# Tuning a helical minibinder against an Rrf2 family protein

The target was a Lachnospiraceae protein of the Rrf2 family, a group of bacterial transcription regulators. Its binding site combined a largely hydrophobic helix face with residues from both ends of the chain and a nearby loop.

Target sequence: MKISTKGRYAIKIMIDLAENQKDDFIPLRDIASRQNISEKYLESIIKILVKNKMLLGLRGKGGGYKLVKNPDTYTIADILKVSEDSIAYIESFEDETNSTSSYKTIKMWNKLNSLIDEYLSGITIADLICEDPGNDYVI

Starting binder, 75 residues: SESEARYQRILAQFAYYIYRLDQRAATPAGRARRERLLRALARVAVMYMFGEGEEEAIRQFERLLREDAEEDRRQ

The predicted pose of the binder on its target:
């Protein structure tokens, strides 16, 4: 199953703030404009990130959002864990009607999920704002 | 749908490759090689699942398989 749109944008928002905030709060409208996304949808994702103490919000003039911690402290796995409704990257345990021929080999699916989780737990937001294109991750 | 069926088939190929790697002998050199291949596969799987580079992810998976097979013949 693909990573959800909500999860993808959660990561993009964190990257956007890491690249642009320079210790300043960033207005919601600026993030929405750069990401080409409605302010309403963006706000729904940001609420999740603020609730989970990944972003700090400030109301009023000069307000907006910024990262709570250094970009090197947020892993992609952490962000997806709070933004996705399901933690399983691959839904191998679901559903008797799954059409994959290998659903009966639960071991393979569990290992794939563990591998993906381990990989994403090793990637930080700081890694993704690196200016060396040769080290750019898929995310 | 056909698109969804293709997606699940590709993920099953990734999972099957992991199964194949786990069946190999657990020599120290074999374990190091397996770890390298698993890290490469994880990157490919993440790329595929994010949906913005699916065809490139498939090409990288195919390259991974070819390089693994070539290295295996040398050993």
């Amino acid at each position: 199953m693909k990573i959800s749109t909500k999860g993808r944008y959660a990561i993009k928002i964190m990257i956007d703030l890491a690249e642009n905030q320079k210790d300043d709060f960033i207005p919601l409208r600026d993030i929405a404009s750069r990401q080409n996304i409605s302010e309403k949808y963006l706000e729904s994702i940001i609420k999740i990130l603020v609730k989970n103490k990944m972003l700090l919000g400030l109301r009023g003039k000069g307000g907006g959002y910024k990262l709570v911690k250094n970009p090197d402290t947020y892993t992609i796995a952490d962000i997806l864990k709070v933004s996705e409704d399901s933690i399983a990257y691959i839904e191998s345990f679901e559903d008797e009607t799954n059409s994959t021929s290998s659903y009966k080999t639960i071991k393979m699916w569990n290992k794939l999920n563990s591998l993906i989780d381990e990989y994403l737990s090793g990637i930080t937001i700081a890694d993704l704002i690196c200016e060396d294109p040769g080290n750019d991750y898929v995310i | 749908s056909e698109s969804e069926a293709r997606y699940q088939r590709i993920l099953a190929q990734f999972a099957y490759y992991i199964y194949r790697l786990d069946q190999r002998a657990a020599t120290p050199a074999g374990r190091a090689r397996r770890e390298r291949l698993l890290r490469a596969l994880a990157r490919v799987a993440v790329m595929y699942m994010f949906g913005e580079g699916e065809e490139e992810a498939i090409r990288q998976f195919e390259r991974l398989l070819r390089e693994d097979a070539e290295e295996d013949r040398r050993q």

Every structure here was predicted, and every verdict on binding was computed from those structures rather than measured.

At the start, binder helix 1 lay along target residues M108, W109, K111 and L112. Helix 2 continued over target L115 and Y119 and reached the chain ends around I3 and I139. Each round made substitutions in the parent, meaning the best design up to that point.

## The two contact helices

Round 1 made V46F/M47F/M49Y in helix 2. Binder V46 had rested on target Y119 and L120, and M47 on target V138. Binder M49 had touched target I3, Y89, I90 and I116 and shared a backbone hydrogen bond with I3. The substitutions brought a steep decline in predicted binding, and the variant could not be placed reliably on the target. Three rigid aromatic rings may have crowded this surface, but none could be blamed individually.

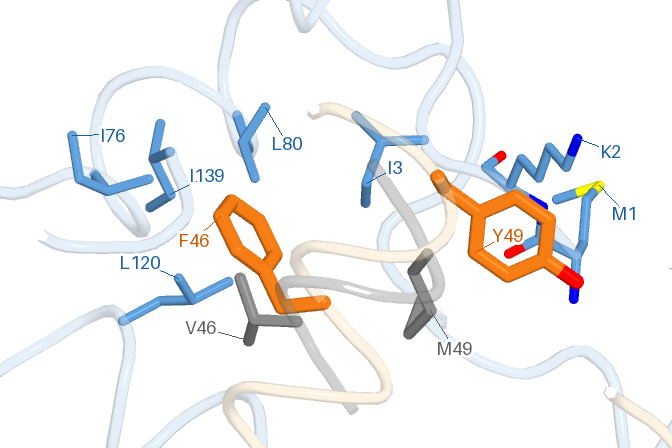
M49Y and V46F are laid onto the parent's pose near target I3, L80 and L120, with old side chains gray, new ones orange and target residues blue. Dashes in these pictures mark polar contacts in a single prediction; the discussion ignores those that don't recur across predictions.

Round 2 tried A15L/L41V/F50D. Binder A15 had touched target M108, L41 had met target L115, and F50 had sat among target I3, R8, I11 and I139. Upon these changes, the complex was predicted to form far less readily, and no trustworthy arrangement emerged. Burying a carboxylate among isoleucines is costly, which made F50D a plausible cause.

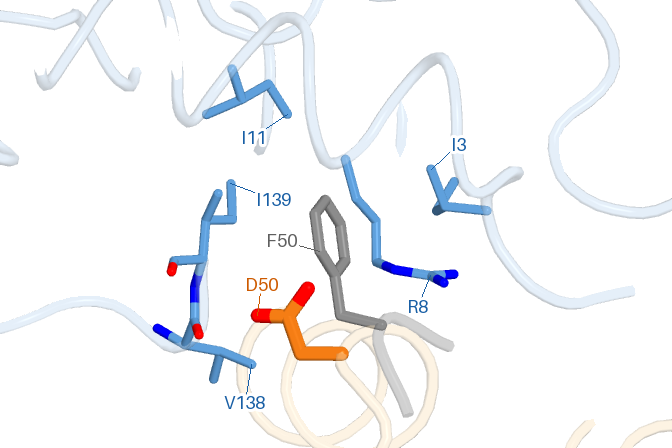
F50D is laid onto the parent's pose beside target I3, R8, I11 and I139.

Round 3, A15Y/A42Y, replaced two alanines, the first facing target M108 and the second target L115 and Y119. In predicted binding, the pair made the binder far inferior to the parent, with its position unresolved. Alanine lets helices approach closely, and tyrosines might have held them apart.

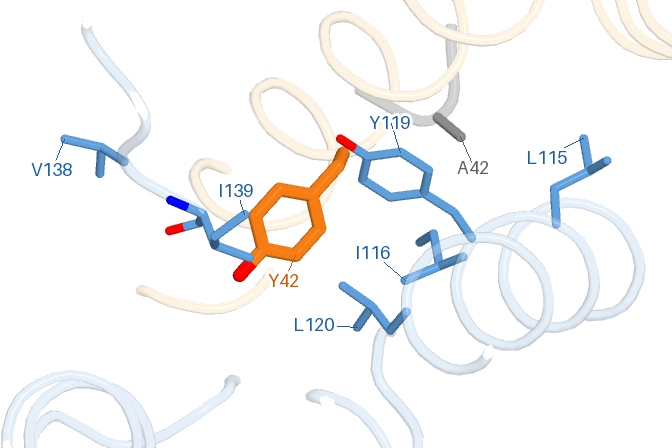
A42Y is shown with target L115, I116 and Y119.

Round 4 combined Y7P/L11I/V46F. Binder Y7 had lain against target M1 and K2 and hydrogen-bonded to their backbone, L11 had touched target I90 and W109, and V46 target Y119 and L120. This binder was expected to stick worse than the parent and had no dependable pose. Proline lacks tyrosine's hydroxyl and can disturb a helix, although the other two changes could also have mattered.

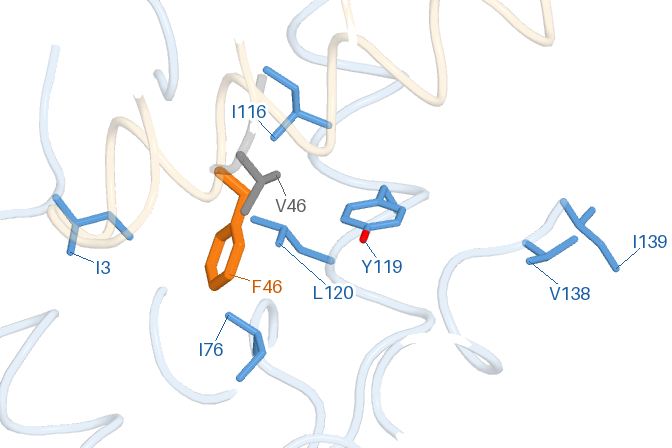
V46F is shown with target I116, Y119 and L120.

Round 5 introduced Y7M/A12L/V46M, where the old residues had met target M1 and K2, W109, and Y119 and L120, respectively. The result was a large drop in computed binding, with no reliable contacts to inspect. Losing the tyrosine's hydrogen bonds and enlarging two compact side chains were both possible causes.

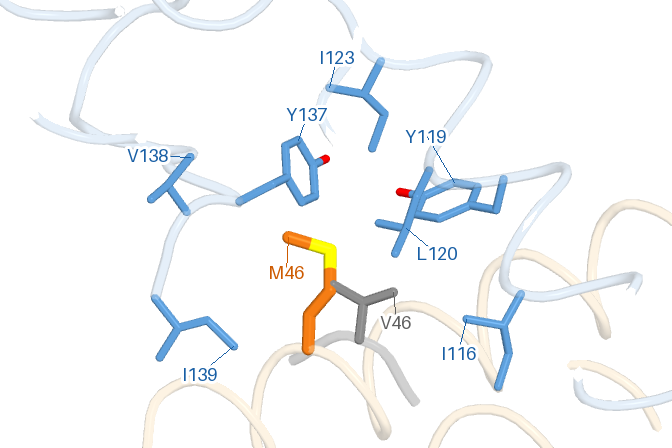
V46M is shown with target I116, Y119, L120 and I139.

## Along helix 2 and its preceding loop

Round 6 made G30D/F50M. Binder G30 had no persistent partner, whereas F50 had occupied the patch around target I3, R8, I11 and I139. With these substitutions, the complex was predicted to form less readily, and its geometry was uncertain. Flexible methionine may have filled the patch less well than a flat ring, though an indirect effect of G30D could not be excluded.

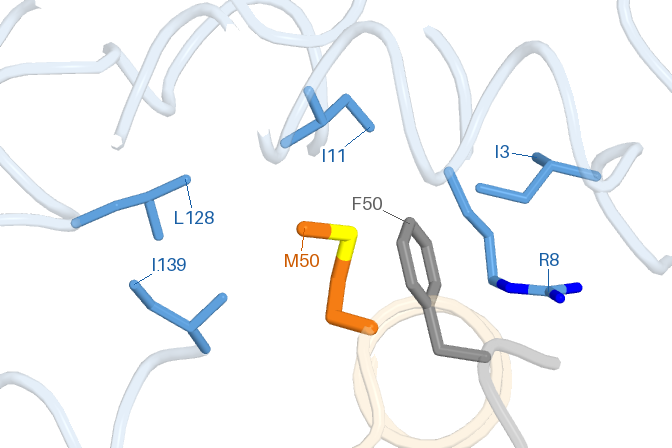
F50M is shown with target I3, R8, I11 and I139.

Round 7 tried A26L/L38S. Binder A26 lay in a loop without lasting target contact, and L38 had leaned on target L115. The pair made the binder superior to the parent in predicted binding, and this variant became the new parent.

Binder L26 still had no regular partner, and S38 only grazed target L115. Elsewhere, binder Y16 gained target M108, Y19 gained target K107, and R39 formed a salt bridge with target E118. Binder F14 and I18 lost their packing against target L112, as did A42 against target Y119. The helices may have settled differently once the leucine was gone, but the contacts at the substituted positions did not explain the gain.

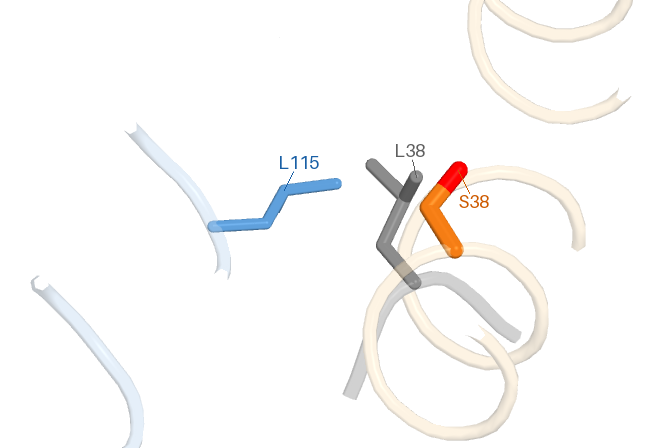
L38S is shown beside target L115.

## Around target W109 and the rest of the hydrophobic face

Round 8 made Q8S/L11F/Y19S in helix 1. Binder Q8 had brushed target W109, L11 had sat against target I90 and W109, and Y19 had covered target K107 and M108. The variant was predicted to stick much worse than the parent and had no credible placement. Phenylalanine might have been too bulky at position 11, while serine at 19 gave up a broad packing surface.

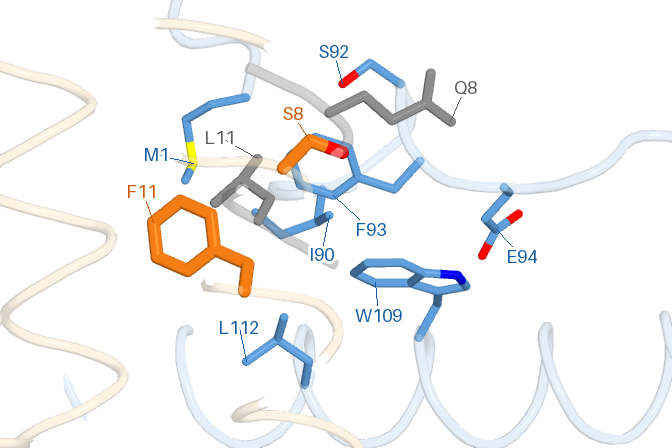
L11F and Q8S are shown with target I90, F93 and W109.

Round 9, L11V/F50L, shrank the side chain facing target I90 and W109 and the one facing target I3, R8, I11 and I139. Predicted binding fell sharply, leaving the pose in doubt. Both replacements were hydrophobic, which suggested that reach and shape also mattered at one or both positions.

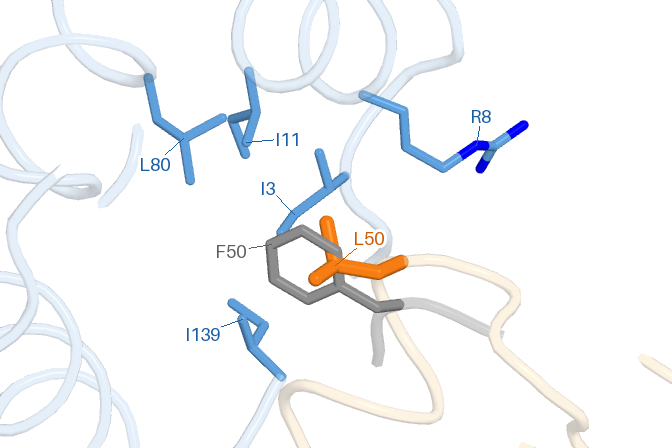
F50L is shown with target I3, R8, I11 and I139.

Round 10 introduced Q8I/A15M/V46S. In this parent, binder Q8 had skimmed target W109, A15 had nestled among target M108, W109 and L112, and V46 had met target I116, Y119 and V138. The modelled complex formed far less readily and lacked a reliable geometry. Methionine could have overfilled the alanine's space, and serine put a polar group against a nonpolar surface.

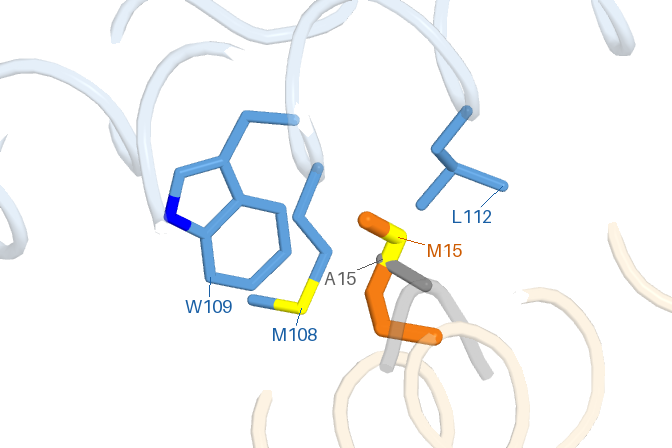
A15M is shown with target M108, W109 and L112.

Round 11 tried Y19E/A42L. Binder Y19 had lain over target K107 and M108, and A42 against target L115. The substitutions left the binder far inferior to the parent in computed binding, with no convincing pose. Any attraction between glutamate and the nearby target lysine apparently failed to offset the lost ring, the added bulk at 42, or both.

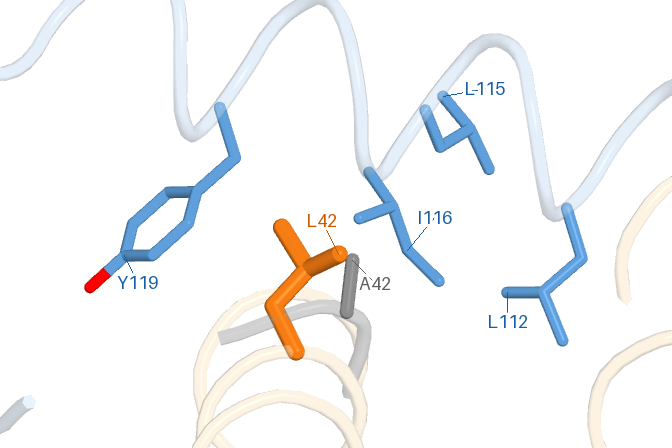
A42L is shown with target L112, L115, I116 and Y119.

Round 12 made A15G/R43Q. Binder A15 had touched target M108, W109 and L112, while R43 had rested on target Y119 and formed a salt bridge with target D136. This binder was expected to stick worse than the parent.

Binder G15 kept only a faint contact with target M108, and Q43 only a faint one with target Y119. Binder V46 gained target L120 and Y48 gained target K2, but Y7 lost its packing against target M1 and K2 and its hydrogen bond to K2. The alanine's methyl group probably supplied useful packing and helix stability, although the lost salt bridge offered another explanation.

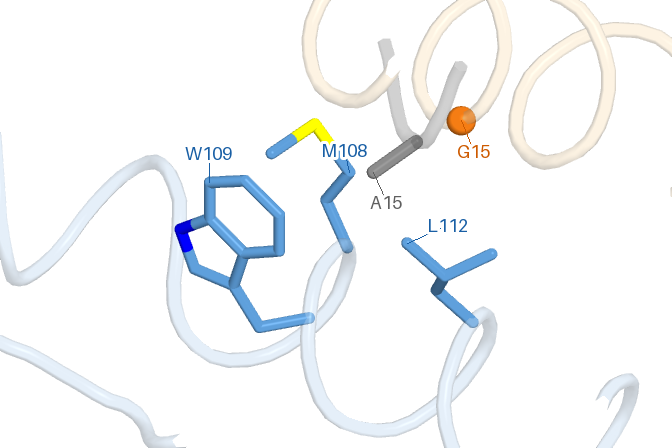
A15G is shown with target M108, W109 and L112.

Round 13 combined Q8R/L11Q/A15L. All three old residues had bordered target W109, binder Q8 only lightly, with L11 also reaching target I90 and A15 target M108 and L112. The outcome was a decline in predicted binding.

Binder R8 formed a salt bridge with target E94, but Q11 lost target I90 and L15 lost target L112. Binder F14 and I18 picked up target L112, and A45 target I116, while Y7 let go of target K2 and A12 of target W109. Leucine could thus be accommodated at 15, but the new charge pair apparently did not repay the rearranged packing.

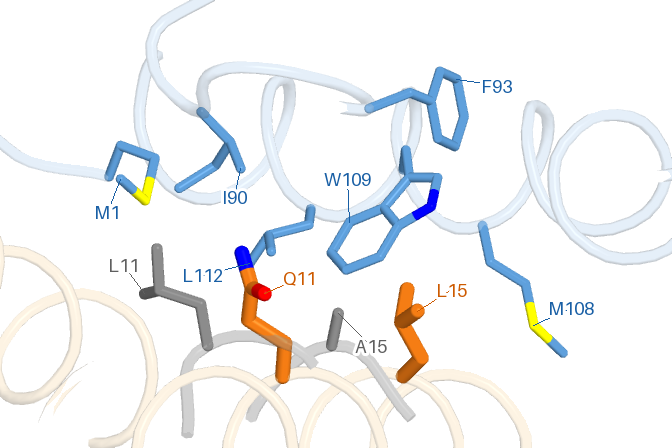
L11Q and A15L are shown with target I90, M108, W109 and L112.

## The target's chain ends and the flanks of its helix

Round 14 tried Y16M/F50L. Binder Y16 had touched target M108, and F50 target I3, R8, I11 and I139. Upon the exchange, the complex was predicted to form much less readily, with no secure placement. Every variant lacking F50 had now fared poorly, which pointed to a need for its ring, although it was never changed alone.

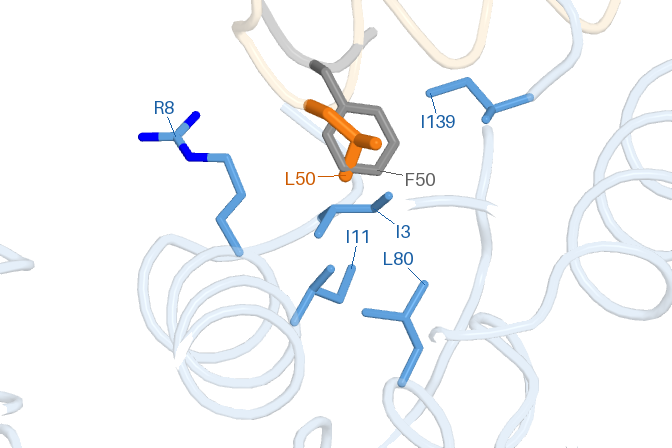
F50L is shown with target I3, R8, I11, L80 and I139.

Round 15 made R43V/M49W. Binder R43 had engaged target Y119 and D136, while M49 had fitted among target I3, Y89, I90 and I116, its backbone hydrogen-bonded to I3. In predicted binding, the variant was far inferior to the parent, and its contacts could not be established. Like tyrosine in round 1, tryptophan may have been too bulky for a space that suited a flexible chain.

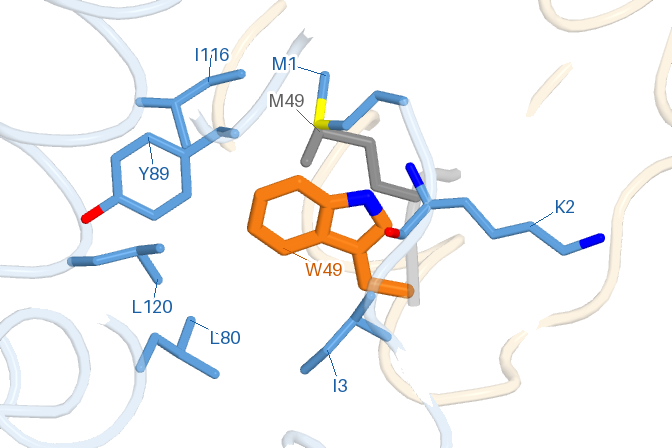
M49W is shown with target I3, L80, Y89 and I116.

Round 16 introduced Y19W/M47R. Binder Y19 had covered target K107 and M108, and M47 had touched target V138. The binder bearing both was predicted to stick far better than the parent and took its place.

Binder W19 kept the same partners, and R47 just brushed target I139. Binder L11 gained target L112, whereas I18 loosened from target L115, M49 lost target I90, and E54 lost its salt bridge with target K2. The larger indole may have covered the methionine and the lysine's hydrocarbon stem more fully, and arginine may have suited the acidic target tail. Neither idea was tested separately, and the contacts alone did not account for so large a gain.

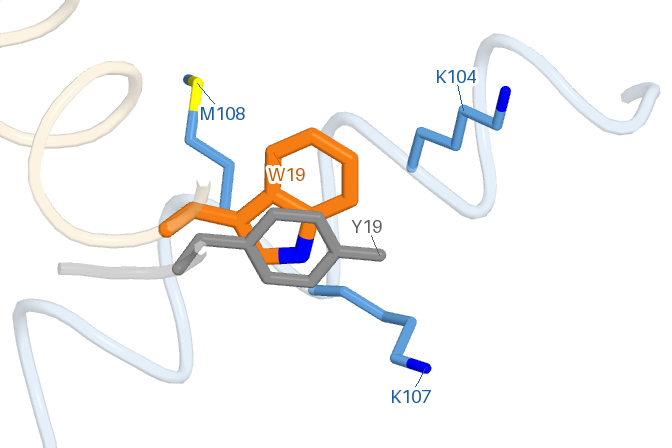
Y19W is shown with target K104, K107 and M108.

Round 17 made I18A/R43G/G53P. Binder I18 had only skimmed target K111, L112 and L115, R43 had leaned on target Y119, and loop residue G53 had no consistent partner. Predicted binding improved, and all three substitutions were kept.

Binder A18 and G43 touched those same target residues lightly, and P53 still had no regular contact. Binder L11 traded target L112 for I90, F14 regained target L112, and S38 settled onto target L115. Binder R39 lost its bridge to target E118, and M49 lost target I116. Smaller flanking side chains may have let the helices reseat, and proline may have stiffened the loop.

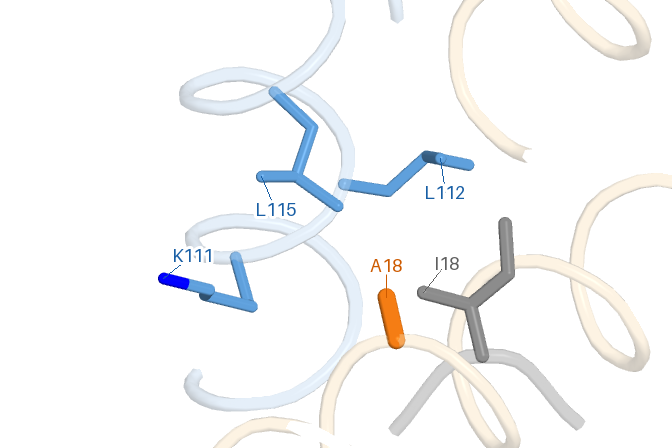
I18A is shown with target K111, L112 and L115.

## The whole interface

The best design overall came from round 17 and carried I18A/Y19W/A26L/L38S/R43G/M47R/G53P. It was predicted to bind far better than the starting design, with a confidently modelled interface.

Final sequence: SESEARYQRILAQFAYYAWRLDQRALTPAGRARRERLSRALAGVAVRYMFGEPEEEAIRQFERLLREDAEEDRRQ

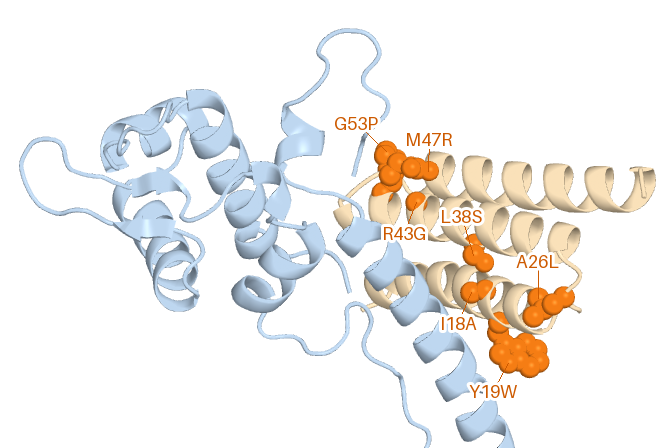
The final complex is shown with the target pale blue, the binder pale orange and side chains that differ from the start as orange spheres.

On helix 1, the predictions favored Y7 hydrogen-bonding to the target's N-terminal backbone, leucine at 11 against target I90 and W109, and a large aromatic at 19 over target K107 and M108. Binder D22, never varied, kept a salt bridge with target K111. On helix 2, they favored compact valine at 46 against target I116, Y119 and L120, flexible methionine at 49 beside target I3, and phenylalanine at 50 among target I3, I11, L80 and I139.

Where the helices met the target closely, at binder positions 12, 15 and 42, the predictions favored alanine, and they allowed small residues at 18, 38 and 43. They disfavored designs that enlarged those alanines, trimmed position 15 to glycine, put rings at 46 or 49, or made 11, 19 or 50 smaller or more polar. Because the substitutions always came in groups, each of these preferences remained an inference.